# Reshaping a minibinder against a streptococcal DNA helicase

Our target is a DNA helicase from Streptococcus.

Here is its sequence: MAERSFIQEAAQLLGSLMEDFQKKAIQSRDEIRFYECLAEVLRSLEKTKALDNRLLIALESFHKSVSFLIGLSSLKMDQPTYQKWRAYDAFHMEKVQPQLEIYGPIFPL

And here is the starting minibinder: SNLTPKEQKRYERYKSALGYAAYRFPVIKEEDPEIVQKLKPEVDIAQKGLKEVREGKAKSPKAKMEQVRKLLKIYQKILKELRKEQKRKKQ

Backbone model:
């Protein structure tokens, strides 16, 4: 599997997510935090030339932060934005999570 | 707060892990409701506990941390059992 295809797919999914998220005013603390996390991981994707542990850690950190904002905090997304997040989530579980070596057991579900 | 810096870092890790588990559970429920139905008693306890954590009724920082830690263990058990069932279906 080509590393550029992985990086291109991640950048496409997260770029599309950012585009939809920014269609509405960012107002809440959770929305600001989401924007910051997403912007940070997009910068990591722009800087990288290769799939490596630094990029994988950045993707995992982003995924954990957003999962917290949705699951335990109060982040709400409109349906189009949520569908883009779910598309990235599916990619993360299928392509990112199996490659993580730094964290403990992670469910592939 | 009454938490030491080390305890505060551990508490933040518990909250992050709980947030992930709480987000993932509805996704799994929609994808495979039969597996979730097999674990219904545990699921009901976890959902009640999640509501209580979100309501924030614990009276002290240590009580909040313990509440989150206990709930995380329940969610981790549920997710572990779902993983087992997924492996069995693929075998």
């Amino acid at each position: 599997m080509a590393e550029r295809s992985f990086i291109q797919e991640a950048a496409q999914l997260l770029g599309s997510l950012m585009e939809d998220f920014q269609k509405k005013a960012i107002q809440s603390r959770d929305e600001i935090r989401f924007y910051e996390c997403l912007a940070e991981v997009l910068r990591s994707l722009e800087k990288t030339k290769a799939l490596d542990n630094r990029l994988l850690i950045a993707l995992e950190s982003f995924h954990k932060s957003v999962s917290f904002l949705i699951g335990l905090s109060s982040l709400k997304m409109d349906q189009p934005t949520y569908q883009k997040w779910r598309a990235y989530d599916a990619f993360h579980m299928e392509k990112v999570q199996p490659q993580l070596e730094i964290y403990g057991p992670i469910f592939p579900l | 707060s009454n938490l030491t810096p080390k305890e505060q870092k551990r508490y933040e890790r518990y909250k992050s892990a709980l947030g992930y588990a709480a987000y993932r559970f509805p996704v799994i429920k929609e994808e495979d409701p039969e597996i979730v139905q097999k674990l219904k008693p545990e699921v009901d306890i976890a959902q009640k506990g999640l509501k209580e954590v979100r309501e924030g009724k614990a009276k002290s920082p240590k009580a909040k941390m313990e509440q989150v830690r206990k709930l995380l263990k329940i969610y981790q058990k549920i997710l572990k059992e779902l993983r087992k069932e997924q492996k069995r279906k693929k075998q």

Every structure and every change in binding you meet here is predicted, not measured.

## 1. Y20N

The binder with Y20N is predicted to bind the target more avidly than the starting design, our first reference. On the binder's first helix, Y20 lies against target H63 and S67. The smaller asparagine keeps only S67, and binder E31 loses its salt bridge to target R86. Those losses don't explain the gain, but Y20N is carried forward.

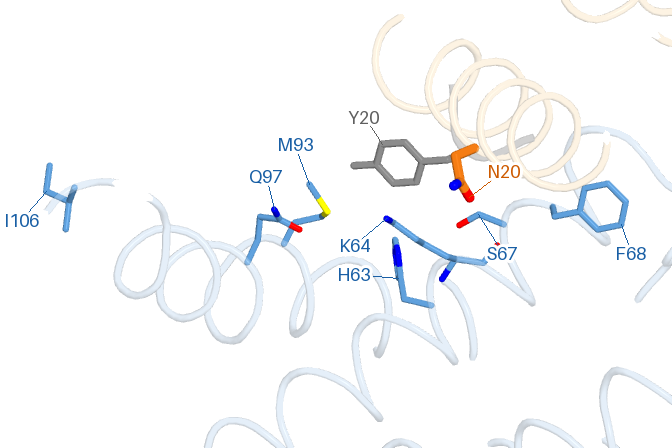
Y20N near target H63, K64 and S67, with the old side chain gray, the new one orange and target residues blue. Here and below, any dashes link polar atoms that lie close in one sampled model; the discussion ignores those that don't recur across predictions.

## 2. V27Q

In the prediction, the V27Q variant looks like a far worse binder than the reference. Further along helix 1, V27 rests against target R86. With glutamine, the binder finds no reliable placement, so we can only infer that this spot prefers compact, nonpolar valine.

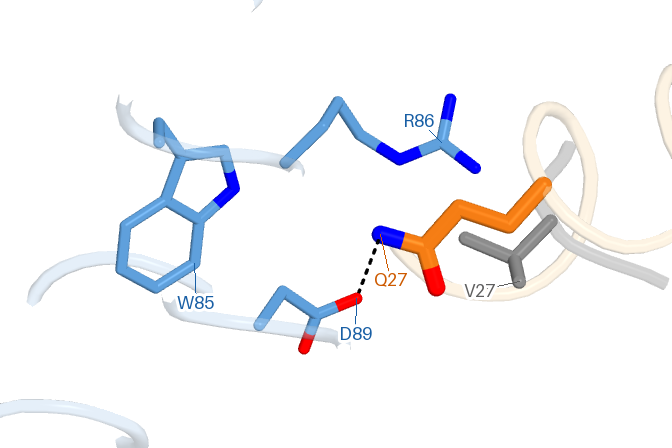
V27Q beside target W85, R86 and D89.

## 3. S16F

It would seem that S16F leaves predicted affinity higher. Serine, on helix 1, only grazes target F68, while phenylalanine settles against target K64, S65 and F68. The ring presumably buries surface that serine cannot reach. Although binder N20 lets go of target S67, this candidate becomes the reference.

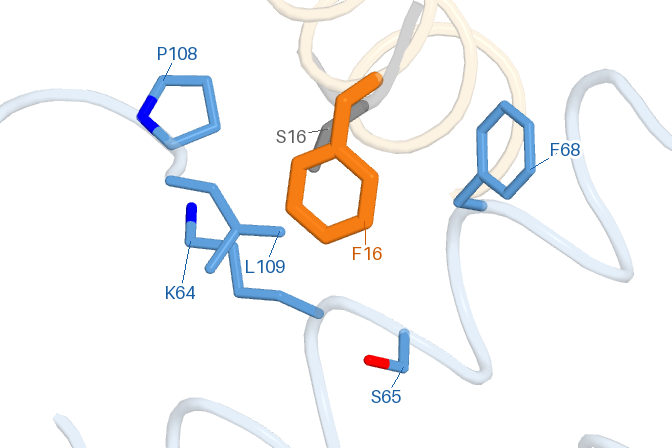
S16F with target K64, S65 and F68.

## 4. A22T

The A22T variant, we predict, binds the target much worse. A22, on helix 1, sits against target G71. Threonine keeps that contact and adds a hydrogen bond to the glycine's backbone, so the contacts alone don't account for the drop. Perhaps a side chain branching so near its own backbone fits poorly here.

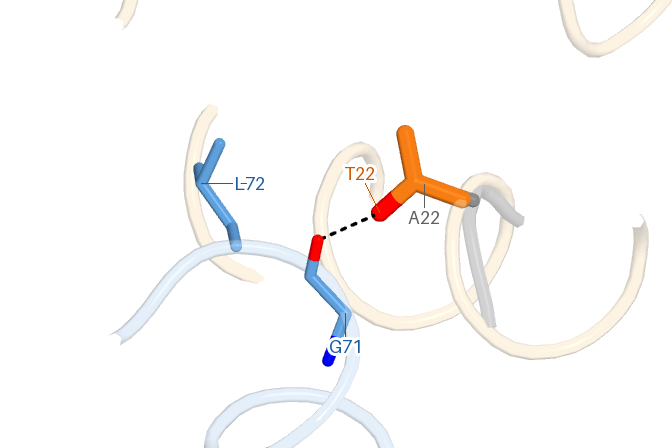
A22T facing target G71 and L72.

## 5. N20Y

The binder with N20Y is expected to bind far less avidly than the reference. N20 now leans on target K64. Restoring tyrosine recovers target H63 and S67, but binder F16 loses target K64 and S65. Positions 16 and 20 are one helical turn apart, so the tyrosine may disturb the seating of its neighbour.

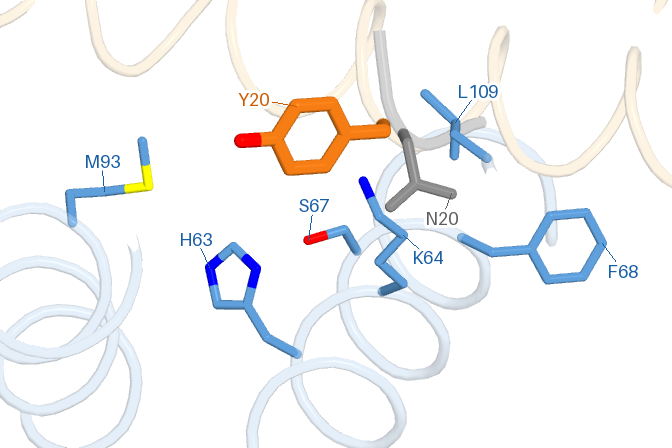
N20Y among target H63, K64, S67 and F68.

## 6. R13M+V53N

As modelled, the R13M+V53N variant looks like a much worse binder than the reference. R13, on helix 1, brushes target P108 and L109, and V53, on helix 2, brushes target L72. Neither replacement holds a lasting contact, though binder N20 regains target S67. Such light contacts hardly explain the fall, and we cannot tell which swap causes it.

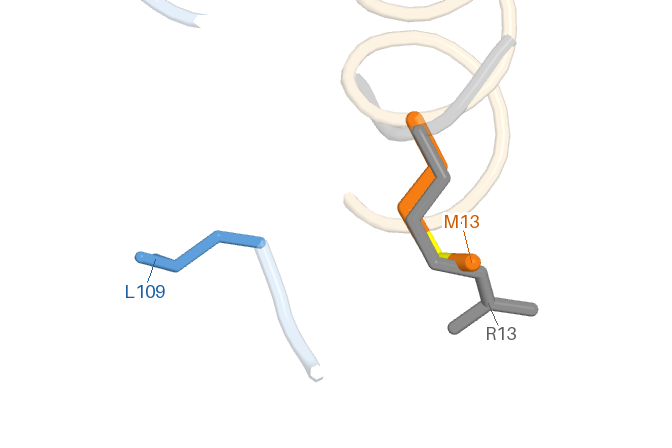
R13M with target L109.

## 7. F16G+N20Y

It would seem that F16G+N20Y leaves computed affinity far lower. Glycine gives up the ring's packing and just skims target F68. Tyrosine trades target K64 for H63, S67, I106 and F107, and binder L79 also reaches F107. The new contacts apparently cannot compensate, and flexible glycine may also loosen the helix.

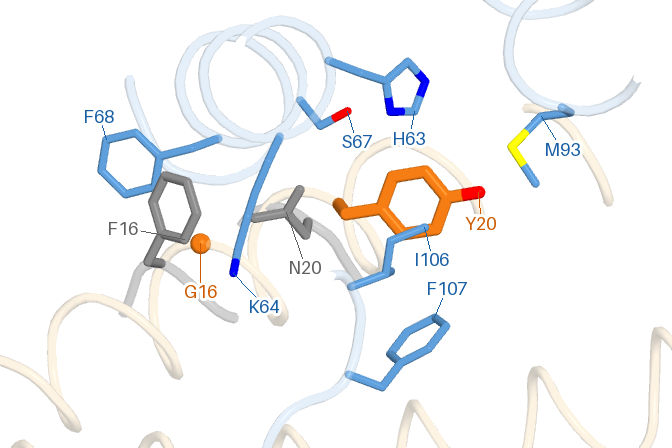
F16G+N20Y with target H63, K64, S67, F68, I106 and F107.

## 8. R13M+R54S

The R13M+R54S variant binds much worse, by prediction. This time M13 rests on target L109. On helix 2, R54 gives a hydrogen bond to the backbone of target G71, whereas serine merely brushes L72. Binder K15 also slips off target L72. Losing hold of this patch may matter, but neither swap is tested alone.

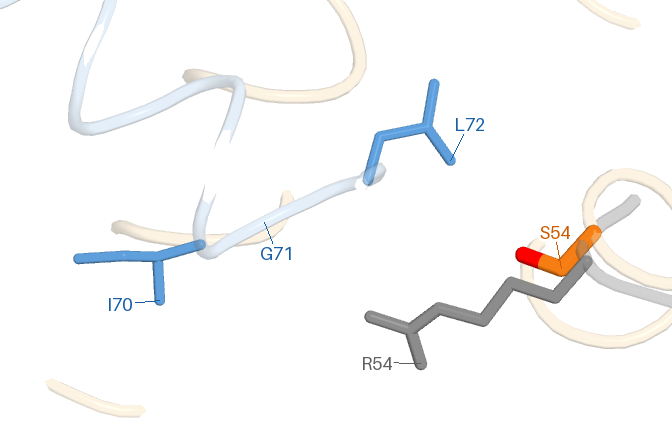
R54S near target I70, G71 and L72.

## 9. N20Y+K64A

The binder with N20Y+K64A is predicted to bind far less avidly than the reference. Take care here: the swapped K64 is the binder's own, on helix 3, where neither lysine nor alanine steadily touches the target. Tyrosine again exchanges target K64 for H63 and S67, and binder F16 loses target S65. Candidate 5 suggests that N20Y is enough to explain this result.

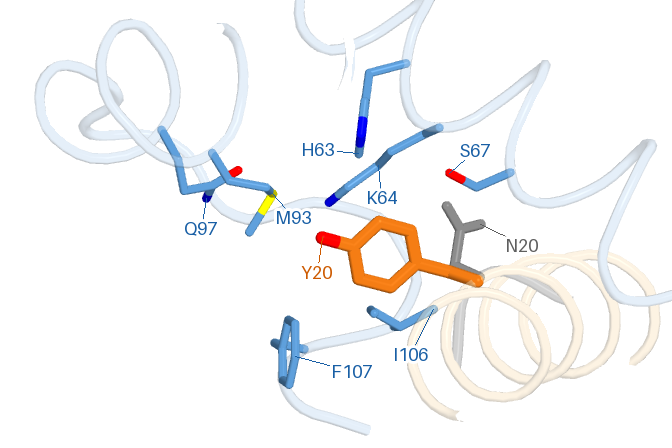
N20Y beside target H63, K64 and S67.

## 10. R24G

The R24G variant looks like a far worse binder than the reference in the prediction. R24, on helix 1, forms a salt bridge with target D89 and lies against M93. Glycine offers neither charge nor reach, and no trustworthy bound arrangement emerges. That suggests the arginine is an anchor, though glycine may weaken the helix too.

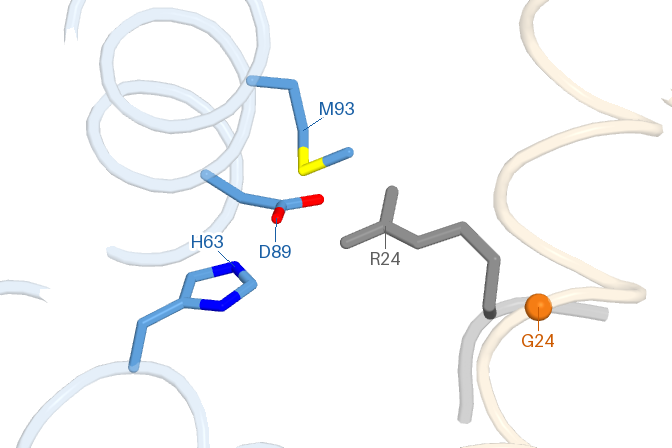
R24G laid onto the reference's pose, with target H63, D89 and M93.

## 11. Y23W+R54T

It would seem that Y23W+R54T leaves predicted affinity much lower. Y23, on helix 1, nestles among target S67, I70, W85 and D89, hydrogen bonding to the last two. Tryptophan keeps the packing but, lacking the hydroxyl, bonds to S67 instead. T54 touches target L72 in place of arginine's bond to G71.

Binder F16, N20 and R24 also lose target S65, K64 and M93, respectively. The helix may be shifting, though we cannot assign that to either swap.

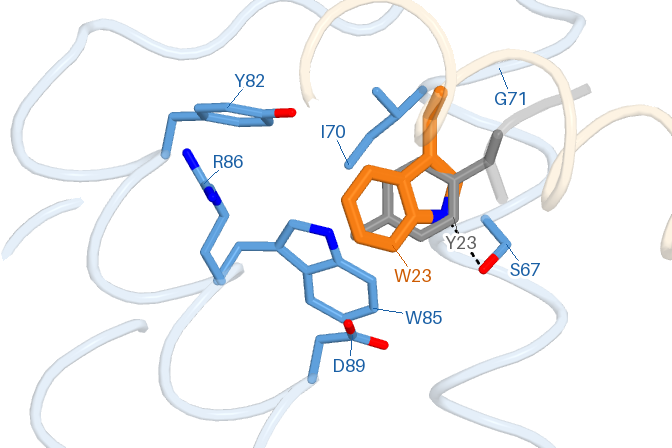
Y23W among target S67, I70, W85 and D89.

## 12. F16N

The F16N variant, we expect, binds far worse. Asparagine only grazes target F68, where phenylalanine covers K64, S65 and F68. Binder N20 picks up target S67, and binder R54 bonds to the backbone of target L72, without rescuing it. Together with serine and glycine, this points to a need for a large hydrophobic side chain.

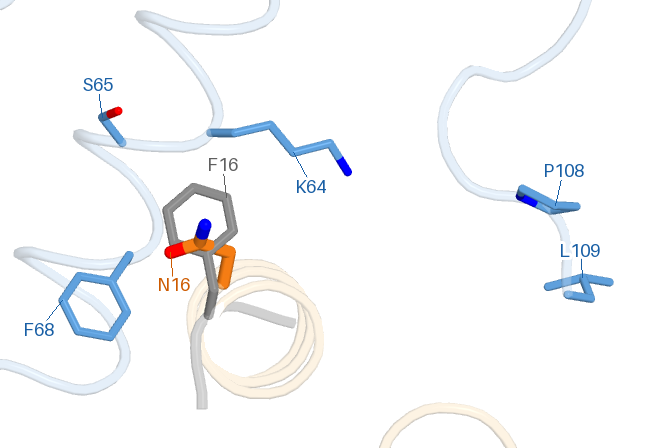
F16N facing target K64, S65 and F68.

## 13. G19Y

The binder with G19Y is expected to bind much less avidly than the reference. G19, on helix 1, lies just within reach of target S67, F68, G71 and L72. With tyrosine, we get no dependable picture of the complex. The likely reading is that glycine lets the helix approach closely, leaving no room for a ring.

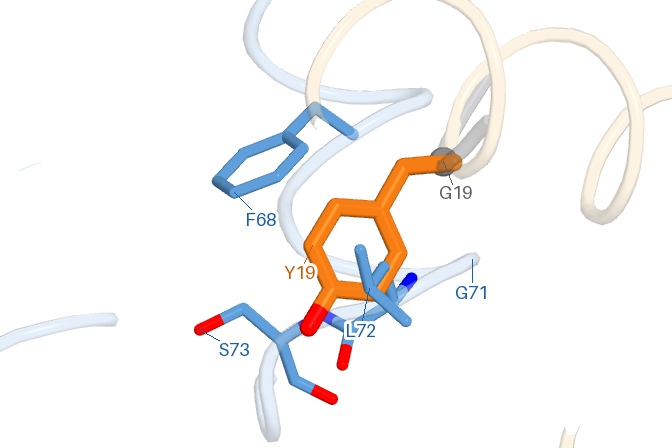
G19Y laid onto the reference's pose, with target F68, G71 and L72.

## 14. K15R+P26M

As modelled, the K15R+P26M variant looks like a far better binder than the reference. Both swaps sit on helix 1. R15 lies on target L72, as lysine does. P26 has no lasting contact, but methionine reaches target I70 and Y82, and binder E30 now meets Y82 and hydrogen bonds to it.

Methionine suits that hydrophobic surface, and removing proline may relax the helix, but neither swap can claim the credit alone. Both go into the new reference.

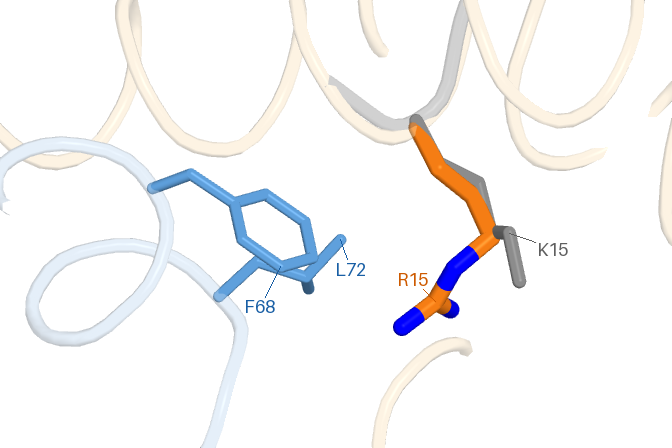
K15R beside target F68 and L72.

## 15. V27D

It would seem that V27D leaves computed affinity lower. Aspartate turns valine's packing against target R86 into a salt bridge, but sits near the like charge of target D89. Binder E31, whose bridge to R86 is back in the reference, loses it, and binder M26 leaves target Y82. New hydrogen bonds, from binder Y23 to target R86 and binder R54 to the target L72 backbone, apparently don't repay those costs.

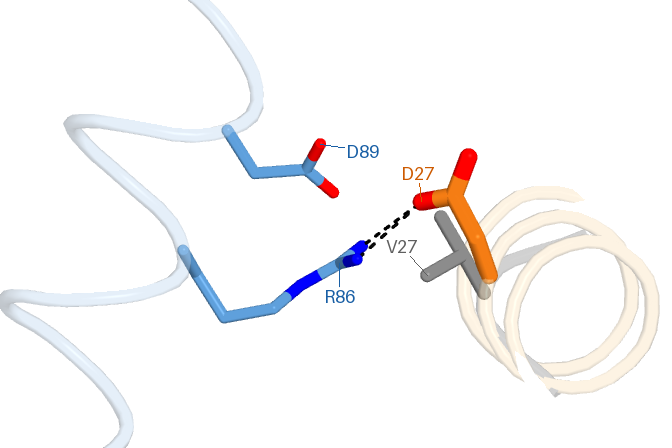
V27D with target R86 and D89.

## 16. A22N+R54V

The A22N+R54V variant binds about as well as the reference, by prediction. Valine gives up arginine's hydrogen bond to the backbone of target G71 and only skims L72. Meanwhile, asparagine replaces alanine's packing with its own bond to that backbone, so one swap may offset the other. Binder M26 loses target I70 and Y82. We keep the reference.

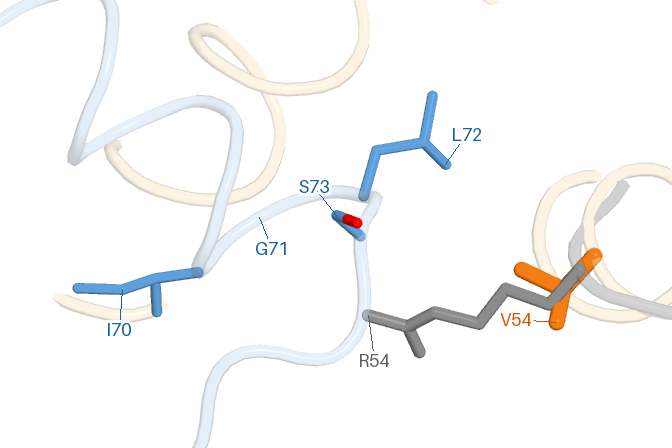
R54V near target G71, L72 and S73.

## 17. V27L

The binder with V27L is predicted to bind less avidly than the reference. Leucine still rests on target R86, and binder R54 gains a bond to the backbone of target L72, but binder R24 loses target M93. Since glutamine and aspartate also fall short, valine's shape seems to matter along with its nonpolar character.

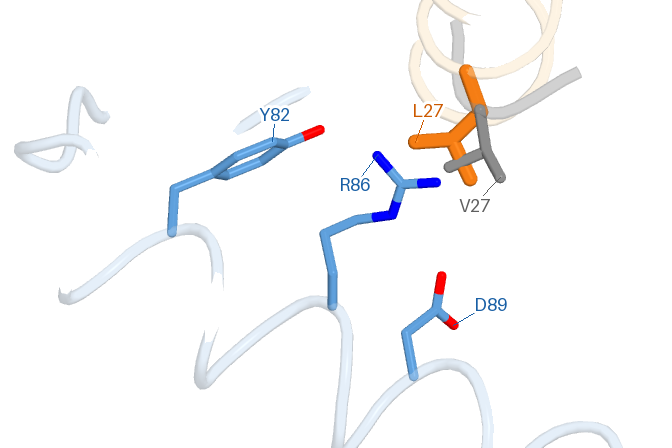
V27L with target Y82, R86 and D89.

## 18. Y23V

In the prediction, the Y23V variant looks like a worse binder than the reference. Valine still touches target S67 and I70, but loses both the packing and the hydrogen bonds with W85 and D89. Tyrosine's length and hydroxyl are probably what let it span this site.

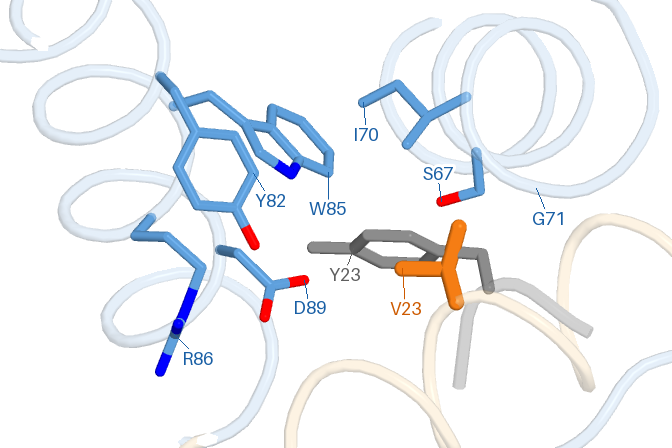
Y23V among target S67, I70, W85 and D89.

## What this target wants

The best design is candidate 14, carrying K15R+S16F+Y20N+P26M, and it is predicted to bind far better than the start.

Here is its sequence: SNLTPKEQKRYERYRFALGNAAYRFMVIKEEDPEIVQKLKPEVDIAQKGLKEVREGKAKSPKAKMEQVRKLLKIYQKILKELRKEQKRKKQ

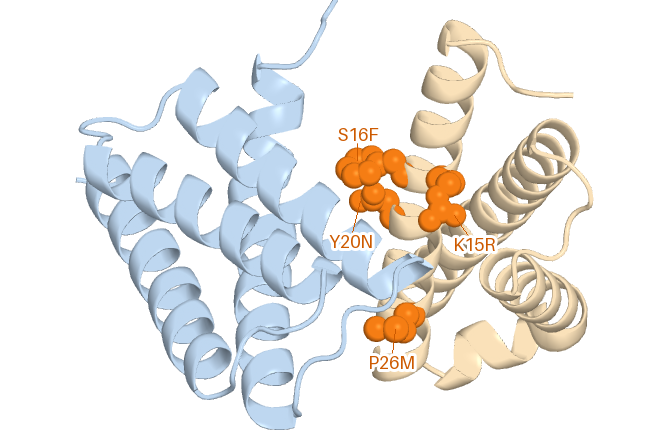
The whole final complex, with the target pale blue, the binder pale orange and the side chains of K15R+S16F+Y20N+P26M as orange spheres.

So what do the predictions favor? They favor an interface carried by the binder's first helix. At its centre, a tyrosine at 23 hydrogen bonds to target W85 and D89, and an arginine at 24 pairs with D89. A phenylalanine at 16 covers target K64, S65 and F68, with a modest asparagine at 20 bonding to the K64 backbone.

They also favor arginine at 15 with methionine at 26, tested only as a pair, against target L72 and the I70 and Y82 patch, respectively. Binder L18 adds to the cover on L72. Around target R86, the modelled binder places valine at 27 and salt bridges from E30 and E31. Near target G71, it keeps glycine at 19, alanine at 22 and a hydrogen bond from R54, for which asparagine at 22 may stand in.

The predictions argue against tyrosine at binder positions 19 or 20, threonine at 22, shrinking 16, 23 or 24, and longer or acidic side chains at 27. And they ask us to judge any new hydrogen bond or salt bridge alongside what its neighbours lose.